The target was a fungal DNA-directed RNA polymerase subunit.

Target sequence: MYTLVTLADVVQIQPTEFSKPSMRSIEDYINAKYADKVIHKVGLCVGFHSLMSASEGLIGHGTGTVNVNVDFRLIVFRPFRGEIIRATITRADVSGLTLSADFFEDIHVPLNLMFEDTEWKQDDSGQWAYIWKTDDGEGGVNEFYFDVAETCMVRVEEEVWTDVSPDALRSQSYANEEEEENAKRMAPYLIRGSMMHAGLGPTLWWAGEEAVAEEDTAMNGT

Starting minibinder: MKIPNPTPEEIHEIFETYSGEEIRELFEDNGWYLYVAFNGETQVHDADGEKLAVLSDDDLDKQYQ

Predicted complex (target, then binder):
């Protein structure tokens, strides 16, 4: 899920930061520059991990700033295909479930990647939900809800990369300003996941003594 | 598994042959790491910082498919 990636960059230290330890100045610069950045085909930057090397500082012309060449490690988020992620449902709508894992909010599970016989419908209170229906073994059904705020296990099925750099956006042809604004709002990195195998979905469904649907568990094949 | 002094061809064969999880284990066993150069290249480096190979976009996609 999280990996270390090594990067090269030039850190610019302002005179106002000369009272800080040089490691802290480098860390602050890197975190400010890379916070929430997606490096295309590499991953989502999470934060500074460690400094591998730093050059001696070079003073910039006319500014009094110090430029330091660095090699450093970032923590990046990029799960492997088939990896199982612990995530929390943040939204449910007609397009599917949206989930978050820590600070990464762009995990999506569409209906066709949920358990078979899952439906998007209103419950008795009129609230819309995804509901998985299972045979109770007696001619009736058990209903399992995908509730917002539930912790789930999600299998990574697909990654969607969208290049939202200014250069890539400028190279696109848009029919209107609204379409251009929507393209700028596209998530640069999206995970499409599934909840269609035993052990996936809300974790409470699979807890032994804590199972959510204790009346009947057609999922277990009993 | 340790693979001392791999050639670029051996690195590329690993990316063709193994799953992403197996590649991660090989990286851990050998101290290899990914290095994103300022020019946009993604490189494989050994524990001493020596460049072992340059990865293509195709190699990167395979690792995560």
């Amino acid at each position: 899920m999280y990996t270390l990636v090594t990067l090269a960059d030039v850190v610019q230290i302002q005179p106002t930061e000369f009272s800080k330890p040089s490691m802290r100045s480098i860390e602050d610069y890197i975190n400010a520059k890379y916070a929430d950045k997606v490096i295309h085909k590499v991953g989502l930057c999470v934060g500074f991990h460690s400094l591998m090397s730093a050059s001696e500082g070079l003073i910039g012309h006319g500014t009094g700033t110090v430029n330091v060449n660095v090699d450093f490690r970032l923590i990046v988020f990029r799960p492997f295909r088939g990896e199982i992620i612990r995530a929390t449902i943040t939204r449910a709508d007609v397009s599917g479930l949206t989930l978050s894992a820590d600070f990464f909010e762009d995990i999506h599970v569409p209906l066709n990647l949920m358990f078979e016989d899952t439906e998007w419908k209103q419950d008795d209170s009129g609230q819309w939900a995804y509901i998985w229906k299972t045979d109770d073994g007696e001619g009736g059904v058990n209903e399992f809800y995908f509730d917002v705020a539930e912790t789930c296990m999600v299998r990574v099925e697909e990654e969607v990369w969208t290049d939202v750099s200014p250069d890539a956006l400028r190279s696109q042809s848009y029919a209107n300003e609204e379409e251009e604004e929507n393209a700028k709002r596209m998530a640069p990195y999206l995970i499409r996941g599934s909840m269609m195998h035993a052990g996936l979905g809300p974790t409470l469904w699979w807890a032994g003594e804590e199972a959510v649907a204790e009346e009947d568990t057609a999922m277990n094949g009993t | 598994m340790k693979i001392p002094n791999p050639t670029p061809e051996e690195i590329h064969e690993i990316f063709e042959t193994y799953s992403g999880e197996e590649i991660r284990e090989l990286f851990e066993d050998n101290g290899w790491y990914l290095y994103v150069a300022f020019n946009g290249e993604t490189q494989v480096h050994d524990a001493d910082g020596e460049k072992l190979a340059v990865l293509s976009d195709d190699d990167l996609d395979k690792q995560y498919q």

Every structure and every change in binding described here was predicted by computer, and none was measured.

The first round paired Tyr33→Ser with Leu60→Gln in the binder, and computed binding went down. Tyr33, on the binder's first strand, had rested against the target's Thr6 and Met52, while Leu60, on its third helix, lay against the target's Lys41. Both mutations gave up nonpolar surface, a plausible cost, but the variant could not be placed reliably and neither could be blamed alone. The starting design remained the parent sequence.

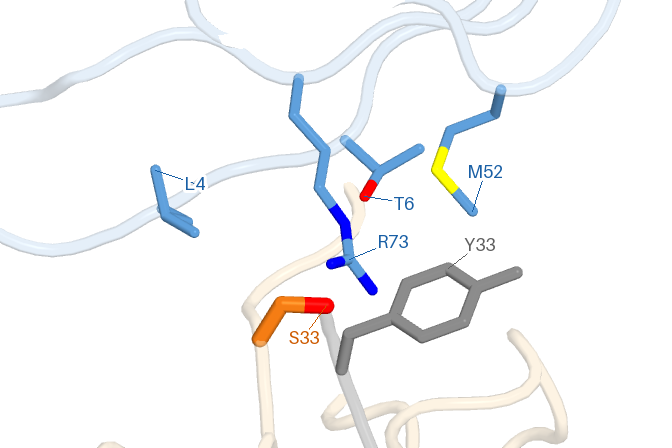
Tyr33→Ser near the target's Thr6 and Met52, with the old side chain in gray, the new one in orange and target residues in blue. Throughout, dashed lines are the polar contacts of just the one model drawn; a bond that most other predictions lack is treated as absent in the text.

Round two tried Phe38→Leu, which was expected to enhance affinity. From a binder loop, the phenylalanine had only grazed the target's Ala8 and Asp9. Leucine settled against both and reached Val10 too, suggesting that a smaller, branched side chain fitted this target strand better than a flat ring. The binder's Tyr33 lost touch with the target's Met52, but Leu38 was carried forward.

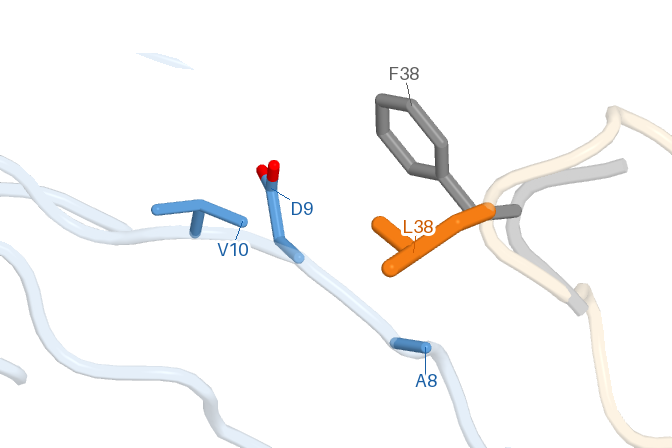
Phe38→Leu beside the target's Ala8, Asp9 and Val10.

At the same position came Leu38→Pro, and the modelled interaction got much weaker. Proline kept only the contact with the target's Ala8. Nearby, the binder's Tyr35 let go of the target's Asp71, and the binder's Val36 lost its backbone hydrogen bond to Ala8. Proline restricts the backbone, so it probably distorted the end of the strand that paired with the target. Leucine stayed.

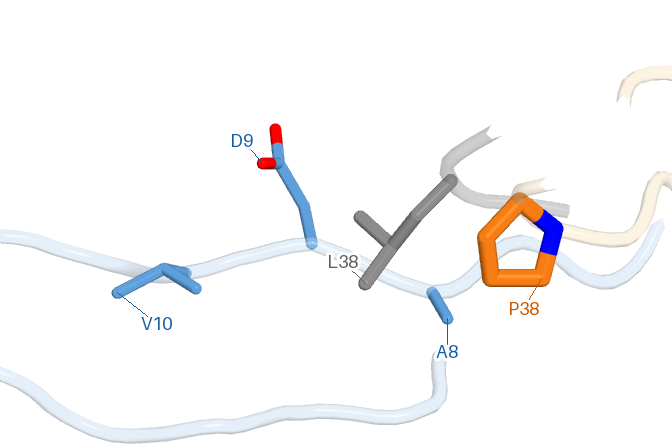
Leu38→Pro with the target's Ala8, Asp9 and Val10.

Round four combined Leu34→Phe, Asp57→Glu and Tyr64→Phe, a set predicted to stabilize the complex. Binder position 34 kept its backbone hydrogen bond to the target's Thr6, and position 57 stayed against the target's Lys41. The visible change was at 64, on the third helix. Tyrosine had leaned on the target's Arg78 and Phe80, whereas phenylalanine nestled between its Pro79–Arg81 loop and Val156–Glu159 strand, keeping the backbone hydrogen bond to Arg81. Shedding the hydroxyl may have let the ring sit deeper, although that mutation was not tested alone. All three entered the parent sequence.

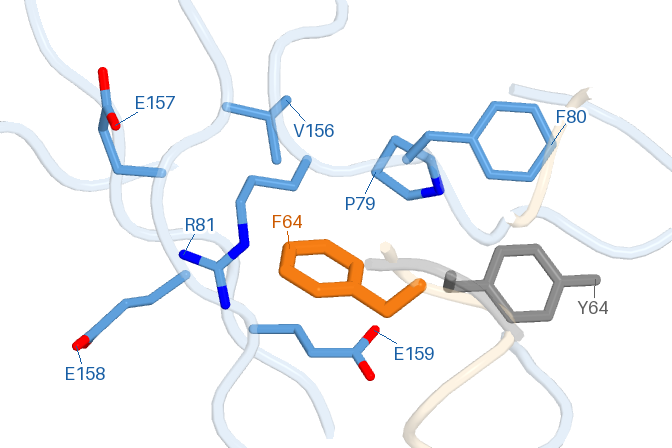
Tyr64→Phe among the target's Pro79 to Arg81 and Val156 to Glu159.

Next was Ala37→Ile, and computed binding fell sharply. The alanine, on the binder's first strand, had just brushed the target's Ala8, and isoleucine found no lasting contact. The binder's Val36 lost its backbone hydrogen bond to Ala8, and Tyr35 no longer rested on the target's Ala8 and Asp71. New contacts formed elsewhere, including one from the binder's Leu38 to the target's Leu7, but the added bulk apparently upset the strand pairing. Alanine was retained.

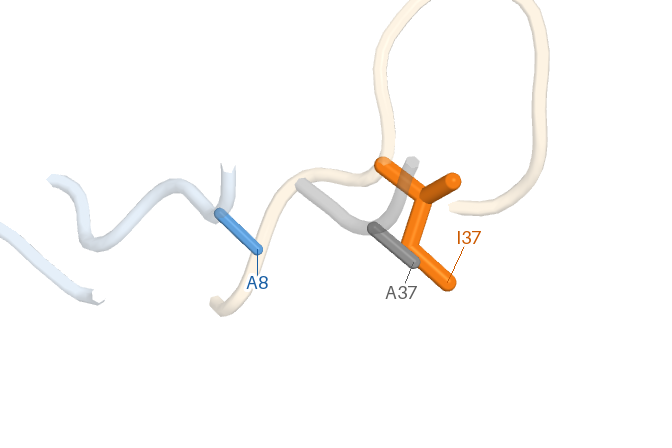
Ala37→Ile next to the target's Ala8.

In round six, Asp61→Tyr was expected to reduce affinity greatly. The aspartate, on the binder's third helix, had formed a salt bridge with the target's Lys41. Tyrosine had no charge to offer and made no stable contact. The binder's Leu60 also parted from the target's Lys41 and Arg78, and Phe64 lost its backbone hydrogen bond to the target's Arg81, as though the salt bridge had helped hold the helix in place. The mutation was dropped.

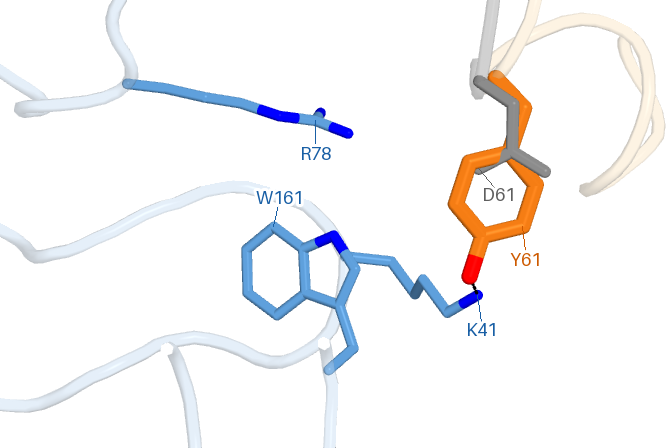
Asp61→Tyr with the target's Lys41, Arg78 and Trp161.

Round seven returned to the binder's loop with Leu38→Tyr, which was expected to hurt. Where leucine sat snugly on the target's Ala8 and Asp9, tyrosine merely skimmed them and Val10. The original phenylalanine had behaved similarly, so aromatic rings seemed a poor shape for this spot. The parent sequence was unchanged.

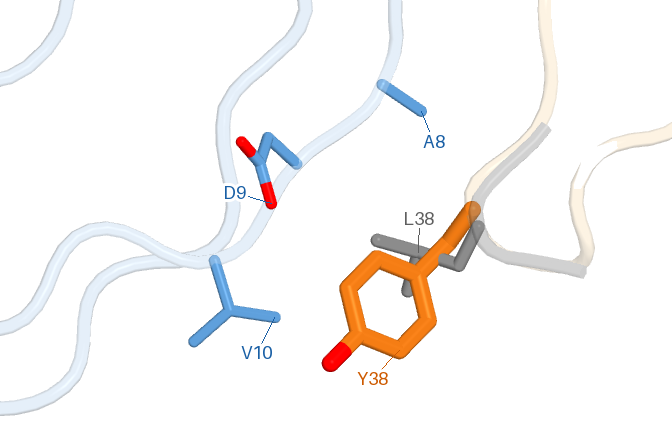
Leu38→Tyr alongside the target's Ala8, Asp9 and Val10.

With Val36→Ile and Thr42→Val in round eight, the modelled interaction got stronger. Isoleucine preserved the backbone hydrogen bonds to the target's Thr6 and Ala8, and extended its side-chain contacts from Leu7 alone to Val5, Ile39 and Val42 as well. One extra carbon probably filled this hydrophobic patch while keeping the branched shape that suits a strand. The binder's own residue 42, on its second strand, only grazed the target's Val42 before and after, though it may have contributed. Both mutations were kept.

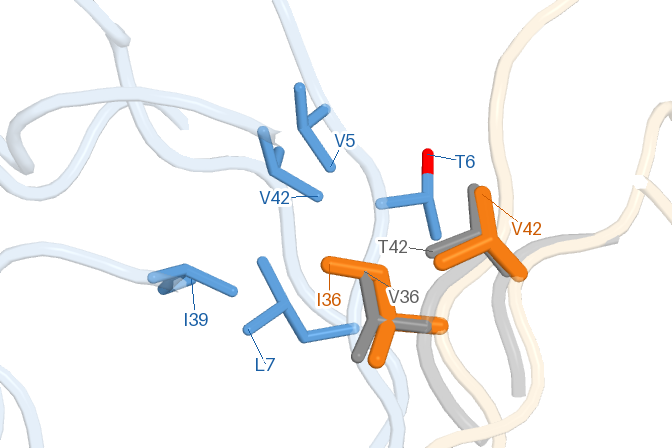
Val36→Ile and Thr42→Val with the target's Val5, Leu7, Ile39 and Val42.

Round nine brought Tyr35→Lys and Phe64→Tyr, which were predicted to destabilize the complex severely. Tyr35 had covered the target's Thr6, Ala8 and Asp71 and hydrogen-bonded to Asp71. Lysine made a salt bridge with that aspartate but lay against Thr6 only. Meanwhile, tyrosine at binder position 64 held on to the target's loop around Phe80 and left the Val156–Glu159 strand. The new charge pair apparently could not repay the packing lost at the two sites, and neither mutation was adopted.

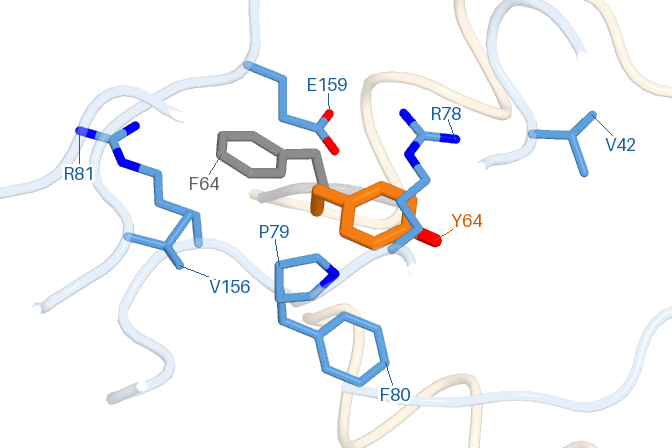
Phe64→Tyr amid the target's Arg78 to Arg81, Val156 and Glu159.

Round ten introduced His12→Lys, Tyr33→His, Val44→Leu and His45→Arg, and computed binding went up. The contacts did not explain why. Binder positions 12, 44 and 45 had no persistent contact with the target in either form, and His33 only brushed the target's Leu4 and Thr6, where tyrosine had rested on Thr6. All four passed into the parent sequence.

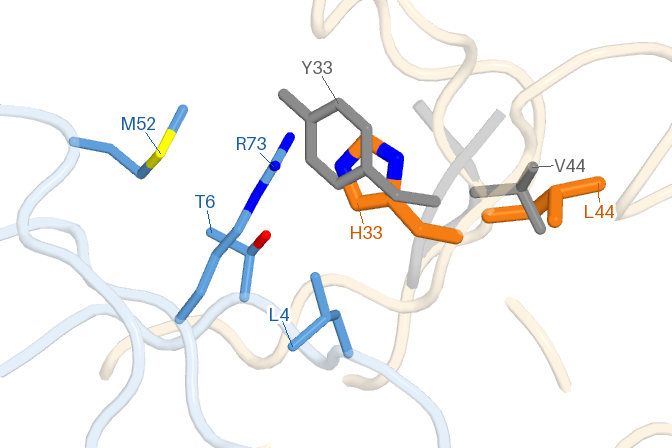
Tyr33→His and Val44→Leu, shown with the target's Leu4, Thr6, Met52 and Arg73.

The next pair, Tyr35→His and Ala37→Phe, was expected to hurt badly. Histidine still lay on the target's Thr6 and Asp71 but lacked the hydrogen bond to Asp71, and phenylalanine, for all its size, hardly touched the target's Ala8. The binder's Ile36 and Leu60 lost contacts too, although its Asp61 gained a salt bridge to the target's Arg78. The missing hydrogen bond, bulk at 37 or both could have been responsible. The pair was discarded.

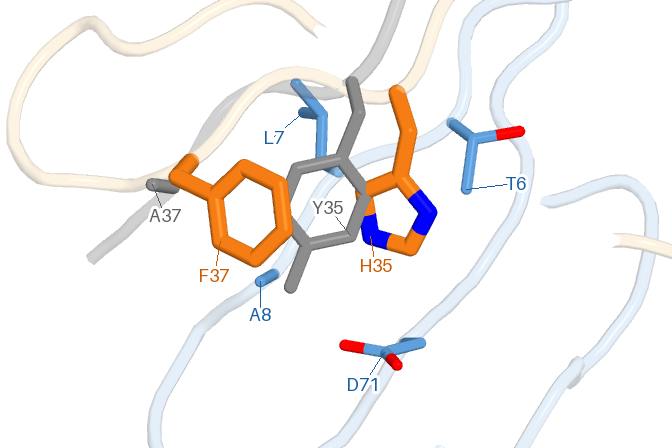
Tyr35→His and Ala37→Phe by the target's Thr6, Leu7, Ala8 and Asp71.

In round twelve, the binder's Val42→Met made the modelled interaction weaker. The longer methionine did settle against the target's Val42, but the binder's Phe64 lost its contact with the target's Pro79. A gain at the edge of the interface may thus have disturbed a more valuable fit elsewhere. Valine remained.

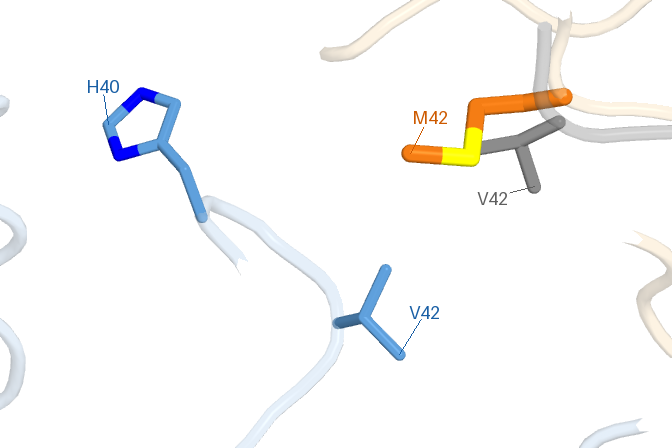
The binder's Val42→Met near the target's His40 and Val42.

Round thirteen made the mutations His33→Ile, Ile36→Gly, Leu38→Val and Phe64→Val, and computed binding dropped steeply. No trustworthy arrangement of the complex emerged, so the new contacts were unknown. Glycine removed the side chain that had filled the patch around the target's Leu7, and the valines shortened those facing its Asp9 and Phe80. Trimming these anchors together probably left too little to hold the binder in position. The parent sequence stood.

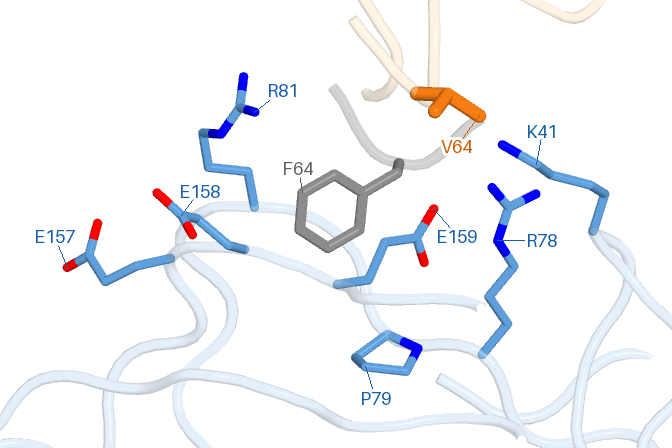
Phe64→Val, with the variant laid onto the earlier design's pose, near the target's Pro79, Arg81 and Glu157 to Glu159.

Then came Asp61→Ile, which was expected to reduce affinity. Isoleucine still touched the target's Lys41 and removed a like-charge encounter with the target's Glu159, but it could not form a salt bridge. The binder's Asp58 picked one up with Lys41, while its Ile36 slipped off the target's Leu7, Ile39 and Val42. As with tyrosine, the result suggested that a negative charge at 61 was worth its cost, and aspartate was kept.

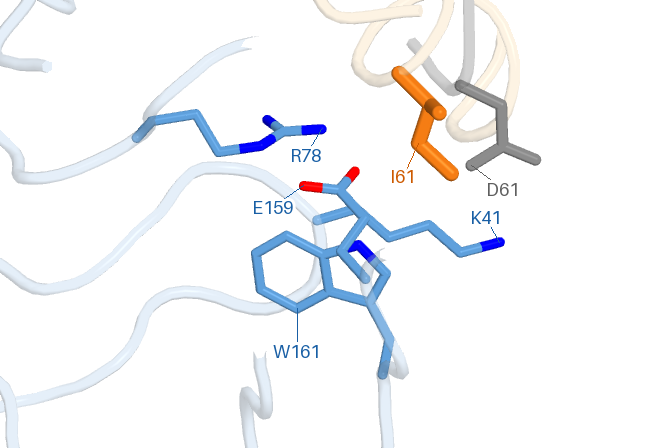
Asp61→Ile with the target's Lys41, Arg78, Glu159 and Trp161.

Round fifteen tested Glu57→Asp with Phe64→Tyr, together predicted to destabilize the complex. Asp57 stayed against the target's Lys41 and added a hydrogen bond to its His40. Tyr64 this time kept most of phenylalanine's packing and hydrogen-bonded to the backbone of the target's Pro79, but lost the backbone hydrogen bond to Arg81. The hydroxyl again seemed hard to accommodate, though its effect could not be separated from that of Asp57. Neither mutation was retained.

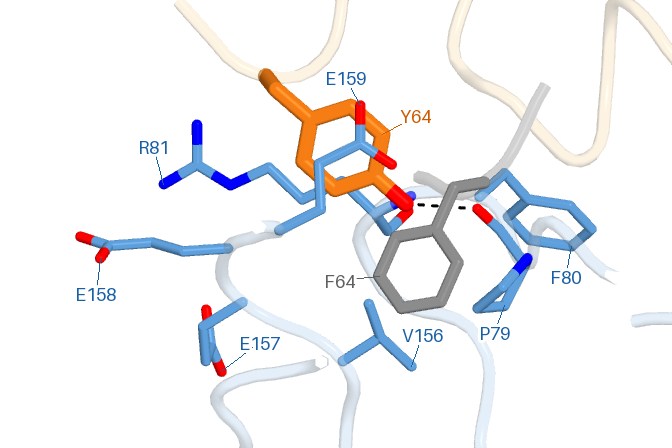
Phe64→Tyr, with the old binder laid onto the new pose, among the target's Pro79 to Arg81 and Val156 to Glu159.

The best design was therefore the one from round ten, with a confidently modelled interface and computed binding far above that of the start. It carried His12→Lys, Tyr33→His, Leu34→Phe, Val36→Ile, Phe38→Leu, Thr42→Val, Val44→Leu, His45→Arg, Asp57→Glu and Tyr64→Phe.

Final sequence: MKIPNPTPEEIKEIFETYSGEEIRELFEDNGWHFYIALNGEVQLRDADGEKLAVLSEDDLDKQFQ

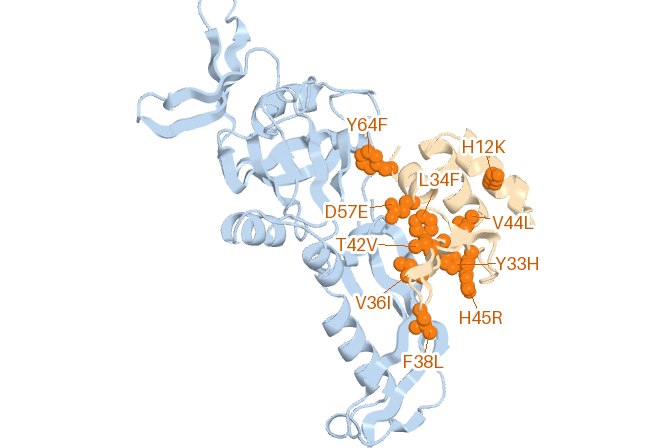
The whole final complex, with the target in pale blue, the binder in pale orange and side chains that differ from the start as orange spheres.

The predictions favored a binder that held this target in two places. One was a strand paired with the target's Thr6 and Ala8 through the backbone of binder residues 34 and 36. There they favored tyrosine at 35 to hydrogen-bond with the target's Asp71, a branched hydrophobic residue such as isoleucine at 36, a small alanine at 37 and leucine at 38. The other was the third helix, with Glu57, Leu60 and a negatively charged Asp61 around the target's Lys41, and phenylalanine at 64 between the target's Pro79–Arg81 loop and Val156–Glu159 strand. They disfavored bulk at 37, proline or aromatic rings at 38, methionine at 42, loss of the charge at 61, and combinations that replaced Tyr35, restored the hydroxyl at 64 or shrank the hydrophobic anchors.